# Side-chain chemistry at a minibinder interface with a polyketide cyclase family protein

This site asks a binder to cover aliphatic and aromatic side chains spread over strands, loops and a helix, while also accommodating exposed backbone groups and nearby charges. The target is a polyketide cyclase / dehydrase and lipid transport protein from Jatrophihabitans, and its partner is an 86-residue minibinder. All structures and binding effects described here are computed, and none is measured.

Target sequence: MVHLHHDGIAEAPVAVAFAYIDDPAHVPTWMFGVERFEVRDPATPRGLGAVFDATFHVKPVKLASRVEITQWEQDRLIALTSIKGFSNSSVWRFEPDGPDRTKISVEFSYDLPGGIAGKALGRAVEPVVAMSVRHSDAALRKHIAEHHRAQRG

Starting binder sequence: SEKEKEEKKENKKEFKKFLKENPKDTKKFEKLYEKLEKKDDEDSEEAKKDVKEFLKFLKKLSPETVLTLAIYILMKNNPDALNFDD

Predicted structure:
């Protein structure tokens, strides 16, 4: 199990930042490598128990994962856990940093097989994945800020 | 579904291409990985030496190559990680 943690500040109120991340249509625009993030059951498109089919493009190949929202708290928390395909999970936390700024924290986890070999490979992969997480965070913060400004216009 | 079958076929093609373009690195990766995979005691002197050798080798590779090799291992151990049916 490889674990990564990242914090960043978005220039938007917590309700705006949360709504942006909570909207599955935005996910491919900011989450590194994600080409598709589709609602599986239109009757439950968001919130606790919502299920999505995701495709991650990690050159030169694609990974597939089905993820479920396992925790959902308005303006505070979204947790996703894979239920099929590539094994991964994430927890997104939102904390106001004043009225117009939000601290967004993410914990991302995934599995590599192979016991001792898998642990060693995970150590080597971790810096690369961490860089991708930082890149995604920068894109996310930019998109949230732009979205917020467009709403105020 | 037809789209899932097409993606699985494309993944196999891309791995074959990667292996062709990186034969020495792939061969060494598999050798070192299998050597570690056989070990049960990570605290042994031999296991620690083999981990160190593996990590030293991986540090010489590009980030993209390391990620591709990791996904290669995922595919071999769990083909559903690349594609799955309902």
């Amino acid at each position: 199990m490889v674990h990564l943690h990242h914090d960043g500040i978005a220039e938007a109120p917590v309700a705006v930042a949360f709504a942006y991340i909570d909207d599955p249509a935005h996910v491919p625009t900011w989450m590194f490598g994600v080409e598709r993030f589709e609602v599986r059951d239109p009757a439950t498109p968001r919130g606790l128990g919502a299920v999505f089919d995701a495709t991650f493009h990690v050159k030169p190949v694609k990974l597939a994962s089905r993820v479920e929202i396992t925790q959902w708290e308005q303006d505070r928390l979204i947790a996703l856990t894979s239920i099929k395909g590539f094994s991964n999970s994430s927890v997104w936390r939102f904390e106001p940093d004043g009225p117009d700024r939000t601290k967004i924290s993410v914990e991302f986890s995934y599995d590599l097989p192979g016991g001792i070999a898998g642990k060693a490979l995970g150590r080597a992969v971790e810096p690369v994945v961490a860089m991708s997480v930082r890149h995604s965070d920068a894109a996310l913060r930019k998109h949230i800020a732009e979205h917020h400004r467009a709403q105020r216009g | 579904s037809e789209k899932e079958k097409e993606e699985k076929k494309e993944n196999k093609k891309e791995f074959k291409k990667f292996l062709k373009e990186n034969p020495k690195d792939t061969k060494k990766f598999e050798k070192l990985y299998e050597k570690l995979e056989k070990k049960d005691d990570e605290d042994s002197e031999e296991a620690k030496k083999d981990v160190k050798e593996f990590l030293k080798f991986l540090k010489k590779l590009s980030p993209e190559t390391v990620l591709t090799l990791a996904i290669y291992i995922l595919m071999k151990n769990n083909p559903d990680a690349l594609n799955f049916d309902d």

In the starting model, binder helix 1 lies against target P60 to K62, and helices 2 and 3 meet the target helix bearing I116, A117 and L121. Binder helix 4 spans both regions, and the C-terminal loop reaches target A64, R66 and F86. Each design is built from and compared with the baseline, meaning the best design up to that point.

## The C-terminal loop and the helical face

In a word, the predicted effect of A81V is favorable. Binder residue 81, in the C-terminal loop, keeps its main-chain hydrogen bond with target A64 and its contact with F86, and as valine it also reaches L63 and G85. The branched side chain probably fills nonpolar space that alanine leaves open. This design becomes the baseline.

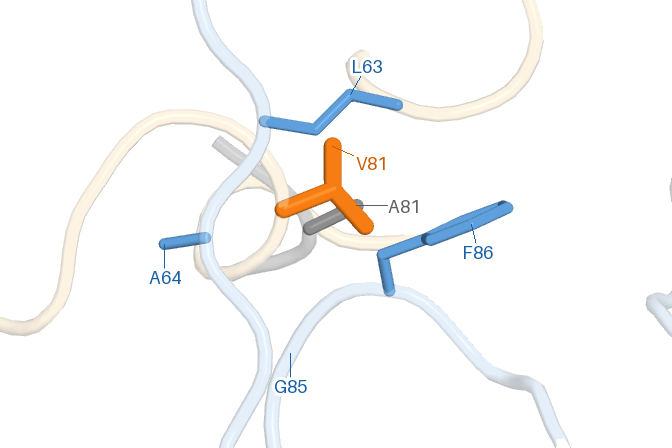
Binder A81V beside target L63, A64, G85 and F86, with the old side chain in gray, the new one in orange and target residues in blue. The close-ups each come from a single predicted structure, whose polar contacts are dashed; some don't hold up in repeat predictions, and the text doesn't count them.

Predicted affinity following E14M, Y33L, K39R and E42A falls sharply relative to the baseline. In binder helix 2, Y33 hydrogen-bonds to the backbone of target P113 and rests against A117, whereas leucine only grazes A117. Binder loop residue 42 loses its salt bridge to target K119, while positions 14 and 39 keep their contacts. Loss of the ring is a plausible cause, though it is not isolated. The set is discarded.

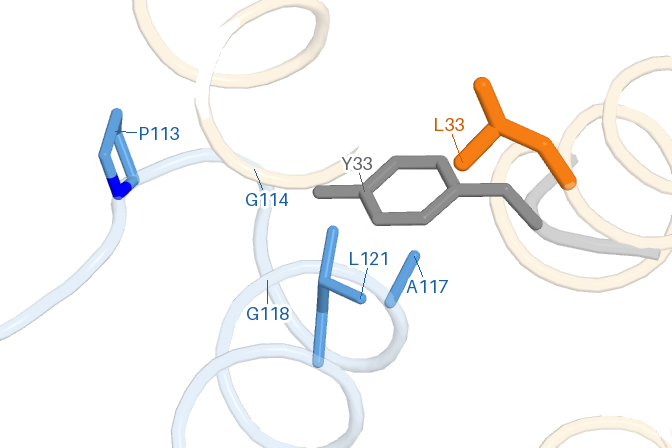
Binder Y33L with target P113, G114, A117, G118 and L121.

If F29Y and L67Y are made together, computed binding drops steeply, and neither is kept. Binder residue 29 in helix 2 still meets target L121. Residue 67 in helix 4 retains target V58 and V128 but loses V125, and binder I71, I73 and V81 also shed contacts. These nonpolar surfaces may be poorly suited to added hydroxyl groups, or to the extra bulk at 67.

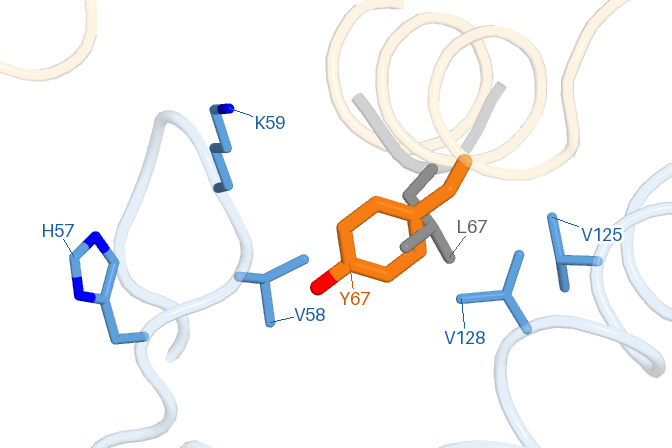
Binder L67Y with target V58, K59, V125 and V128.

With N78L and D80E applied to the C-terminal loop, binding is expected to be reduced. Binder residue 78 remains at the fringe of target G85, while the longer glutamate at 80 settles against target K84. The contacts do not explain the decline, and the baseline stands.

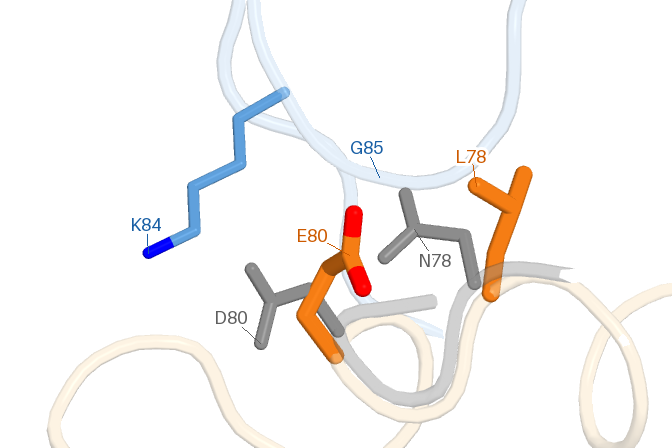
Binder D80E and N78L with target K84 and G85.

## The target's P60 loop and the interface rim

Once T68I and N83G are introduced, the modelled binder holds more tightly. In helix 4, binder T68 hydrogen-bonds to the backbone of target K59 and touches P60; isoleucine instead lies against V58 and V61. Binder loop residue 83 stays marginal to target A64. Covering the valines plausibly outweighs the lost hydrogen bond, although glycine could contribute through loop geometry. Both substitutions are carried forward.

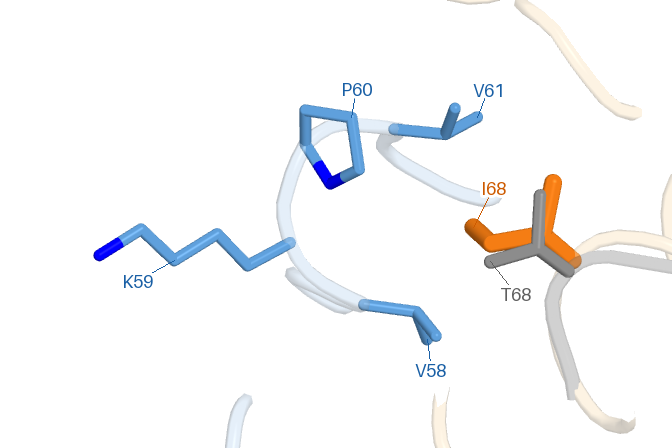
Binder T68I with target V58, K59, P60 and V61.

The prediction for E42P is best summarized as neutral. Proline in this binder loop preserves contact with target I116 but gives up the salt bridge to K119. That ion pair therefore appears dispensable, as is common where water competes for the charges. The baseline retains E42.

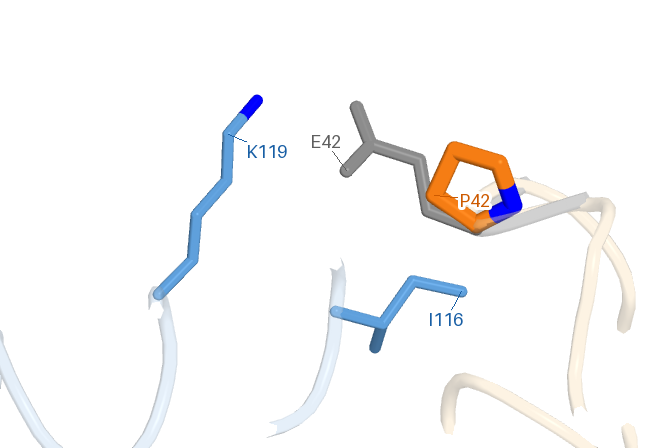
Binder E42P with target I116 and K119.

Computed affinity following E14F stays at about the baseline level. Glutamate in binder helix 1 only brushes target P60, whereas phenylalanine covers P60 and V61. Meanwhile, binder L67 loses target V125 and V128, and binder I68 loses target V61, so gains and losses may cancel. The substitution is not adopted.

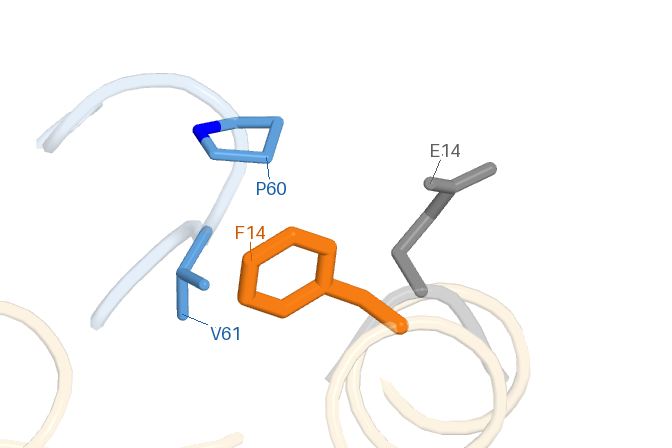
Binder E14F with target P60 and V61.

## Nonpolar faces of the binder helices

Making L36E and L74F sends predicted binding far down. In helix 2, binder residue 36 still contacts target A117, but now places a carboxylate against a methyl group. In helix 4, phenylalanine at 74 adds target D111 and P113 to F86 and L112, while binder L67 and V81 lose contacts. Either the cost of desolvating the charge or crowding by the ring could be responsible. Both are dropped.

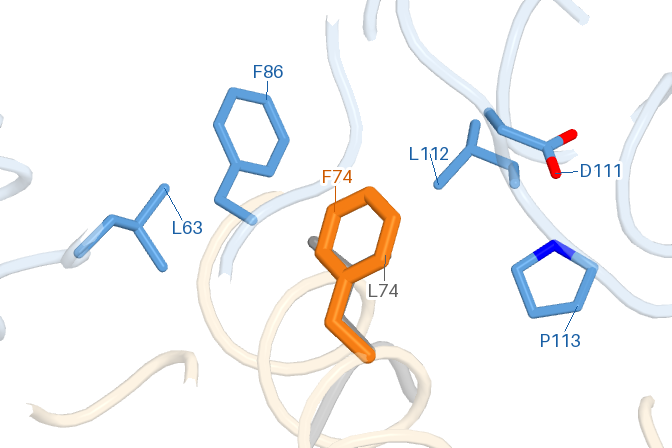
Binder L74F with target L63, F86, D111, L112 and P113.

With N11I, E37D, E42S and F54Q applied, modelled binding is reduced. In binder helix 1, residue 11 trades a hydrogen bond to the backbone of target K62 for contact with P60 and V61. In helix 3, glutamine fails to reproduce the packing of binder F54 against target A120 and L121. Binder residue 37 loses its faint contacts, and serine at 42 touches target K119 without an ion pair. The losses at 11 and 54 seem the likeliest causes, and the baseline is unchanged.

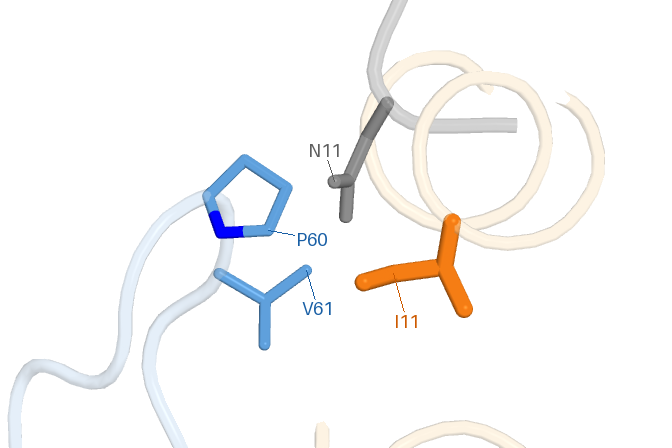
Binder N11I with target P60 and V61, the old binder overlaid on the new pose.

Once E42D and I68Y are introduced, the design is predicted to be a weaker binder. Tyrosine at binder position 68 restores a hydrogen bond to the backbone of target K59 and touches V58 and P60, but leaves V61. Its neighbor L67 loses target V125 and V128, suggesting that the ring disturbs the seating of helix 4. The shorter aspartate at 42 also loses the salt bridge to target K119. Neither is retained.

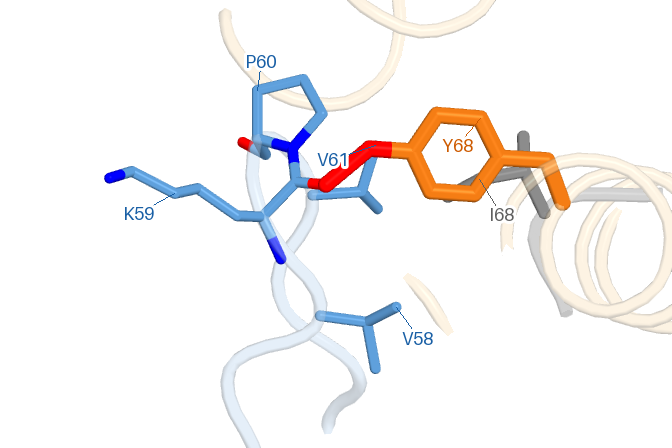
Binder I68Y with target V58, K59, P60 and V61.

## The target strands and binder helix 4

Taken together, L74M and F84Y amount to a predicted improvement. In the binder's C-terminal loop, tyrosine keeps the ring contacts around target A64 to R66, K84 and G85, and adds hydrogen bonds to D53 and the backbone of S65 and R66. Methionine at binder position 74 meets target F86 and L112, as leucine does. The new polar bonds offer the clearest explanation, but neither substitution is tested alone. Both enter the baseline.

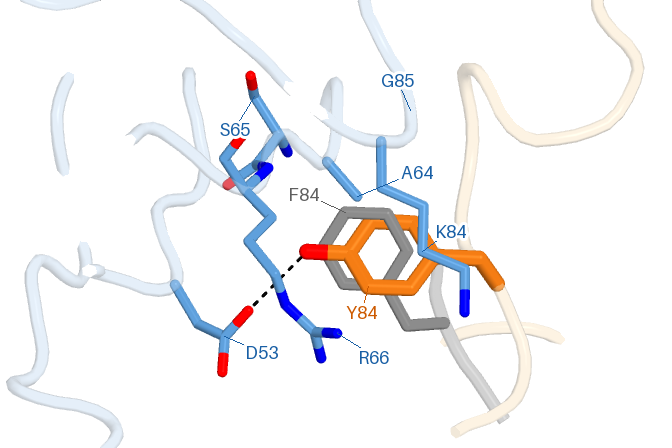
Binder F84Y with target D53, A64, S65, R66, K84 and G85.

Expected affinity following E14M, L55I, V66K and V81L decreases against this baseline. Binder V66 sits against target A124, whereas lysine only skims that nonpolar patch. Leucine at binder position 81 adds target L63, methionine at 14 engages target P60, and residue 55 in helix 3 keeps target R123. The charge at 66 is a reasonable suspect, although leucine could also be too large for 81. The set is rejected.

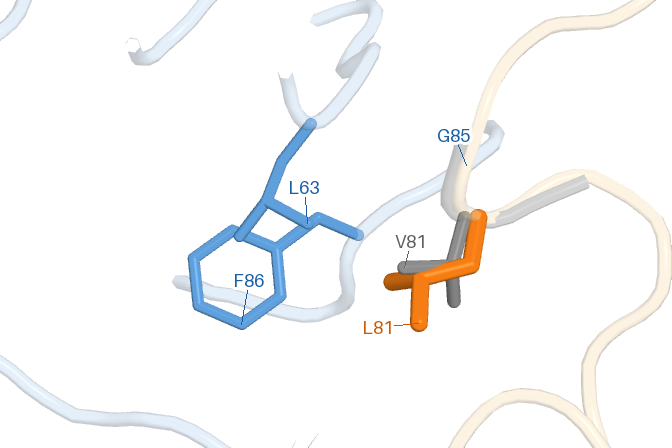
Binder V81L with target L63, G85 and F86.

If E4D, D40E, E64A and V66T are made, predicted binding holds roughly steady. Binder residue 4 in helix 1 has no persistent target contact, loop residue 40 stays peripheral to target I116, and residue 64 in helix 4 loses only a glancing contact with target K59. Threonine at 66 preserves contact with target A124, probably because its shape resembles valine. None is carried forward.

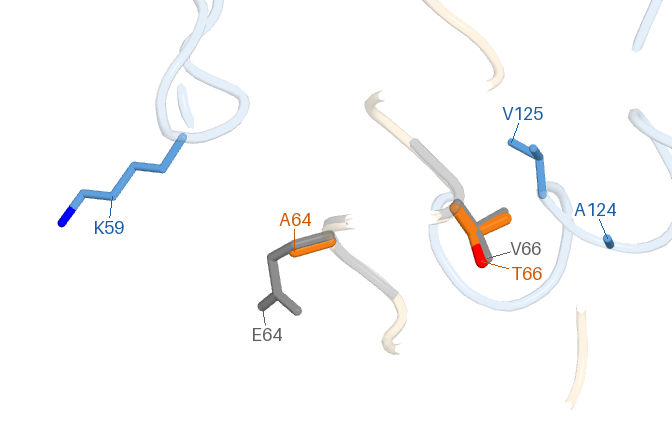
Binder V66T and E64A with target K59, A124 and V125.

## Contacts around target V61 and A117

With F15L, Y33F, E64N and V66I applied, computed binding is enhanced. Binder N64 forms a hydrogen bond to the backbone of target K59, and binder I66 extends from target A124 to V125. Leucine at 15, in helix 1, keeps target V61. Phenylalanine at 33 keeps target A117 and L121, and the tyrosine's hydrogen bond to P113 is already absent from the baseline model. The gain may come from helix 4, but the contributions cannot be separated. All four join the baseline.

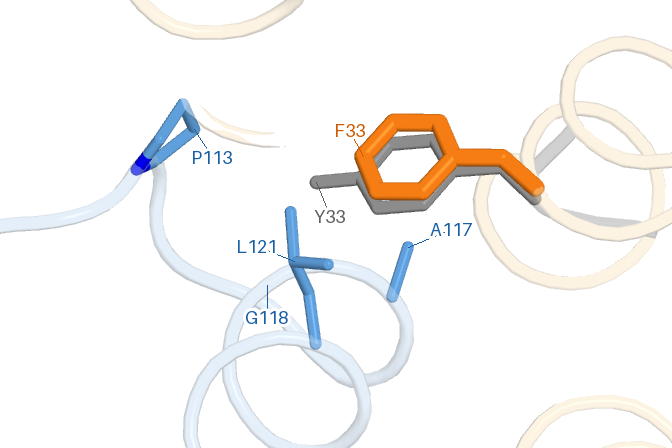
Binder Y33F with target P113, A117, G118 and L121.

Once N11W and F33M are introduced, the modelled interaction weakens. Tryptophan at binder position 11 touches target K62 but lacks the hydrogen bond to its backbone. Methionine at 33 keeps target A117 and loses L121. Either loss could matter, and both echo earlier unfavorable designs that remove this asparagine or this ring. The pair is set aside.

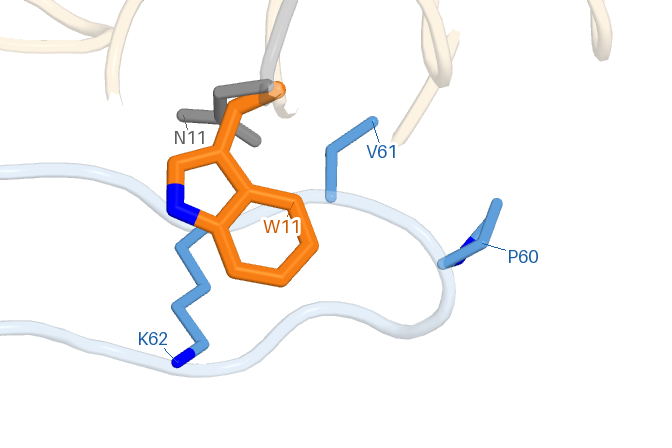
Binder N11W with target P60, V61 and K62.

In brief, the predicted effect of L15F with E42L is unfavorable. Binder residue 15 still meets target V61, and leucine at 42 keeps target I116 without the K119 salt bridge. Since E42P loses that bridge at no evident cost, its absence is an insufficient explanation. Binder V51 and M74 lose target A120 and L63, respectively, which may indicate a shift in packing. Neither substitution is kept.

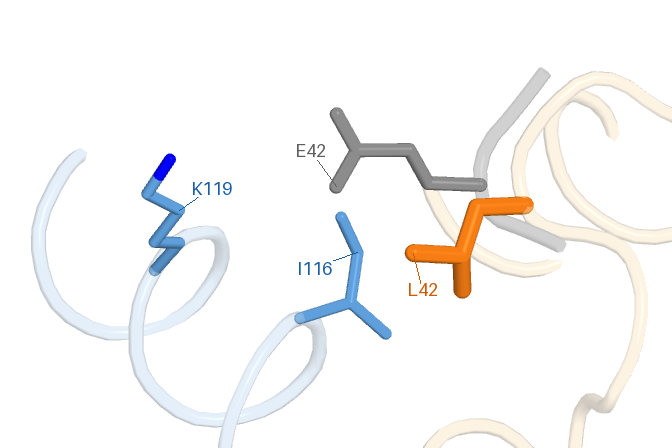
Binder E42L with target I116 and K119.

## The assembled interface

The best design carries F15L, Y33F, E64N, V66I, T68I, L74M, A81V, N83G and F84Y, and is predicted to bind far better than the starting binder.

Final binder sequence: SEKEKEEKKENKKELKKFLKENPKDTKKFEKLFEKLEKKDDEDSEEAKKDVKEFLKFLKKLSPNTILILAIYIMMKNNPDVLGYDD

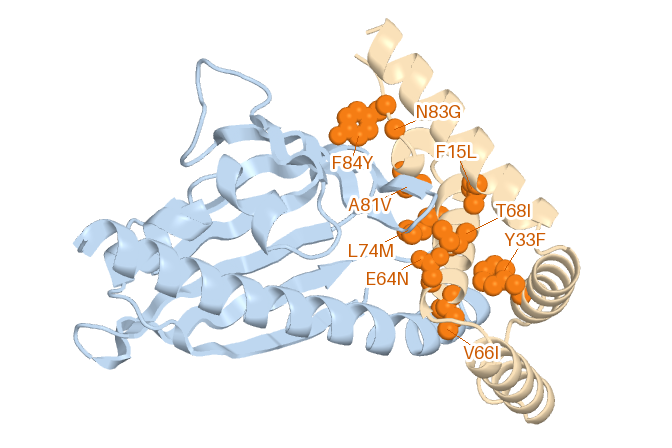
The whole final complex, with the target in pale blue, the binder in pale orange and side chains that differ from the start as orange spheres.

The predictions favor an aliphatic face on binder helix 4. There, I66, L67, I68 and I71 cover target V58, V61, L63, A124, V125 and V128, and flexible M74 lies beside target F86 and L112. Against target A117 to L121, they favor aromatic rings at binder positions 33 and 54, with leucine at 36. Valine at 81, beside target L63 and F86, is the only gain established by a single substitution; the other preferences are inferred from combinations.

Polar groups are favored where they find a partner: binder N11 with the backbone of target K62, binder N64 with that of target K59, and binder Y84 with target D53 and the neighboring strand. Binder positions 14 and 42 tolerate some change without predicted benefit. The predictions argue against aromatic bulk at 67, 68 or 74, charge at 36 or 66, and removal of N11 or of the rings at 33 and 54.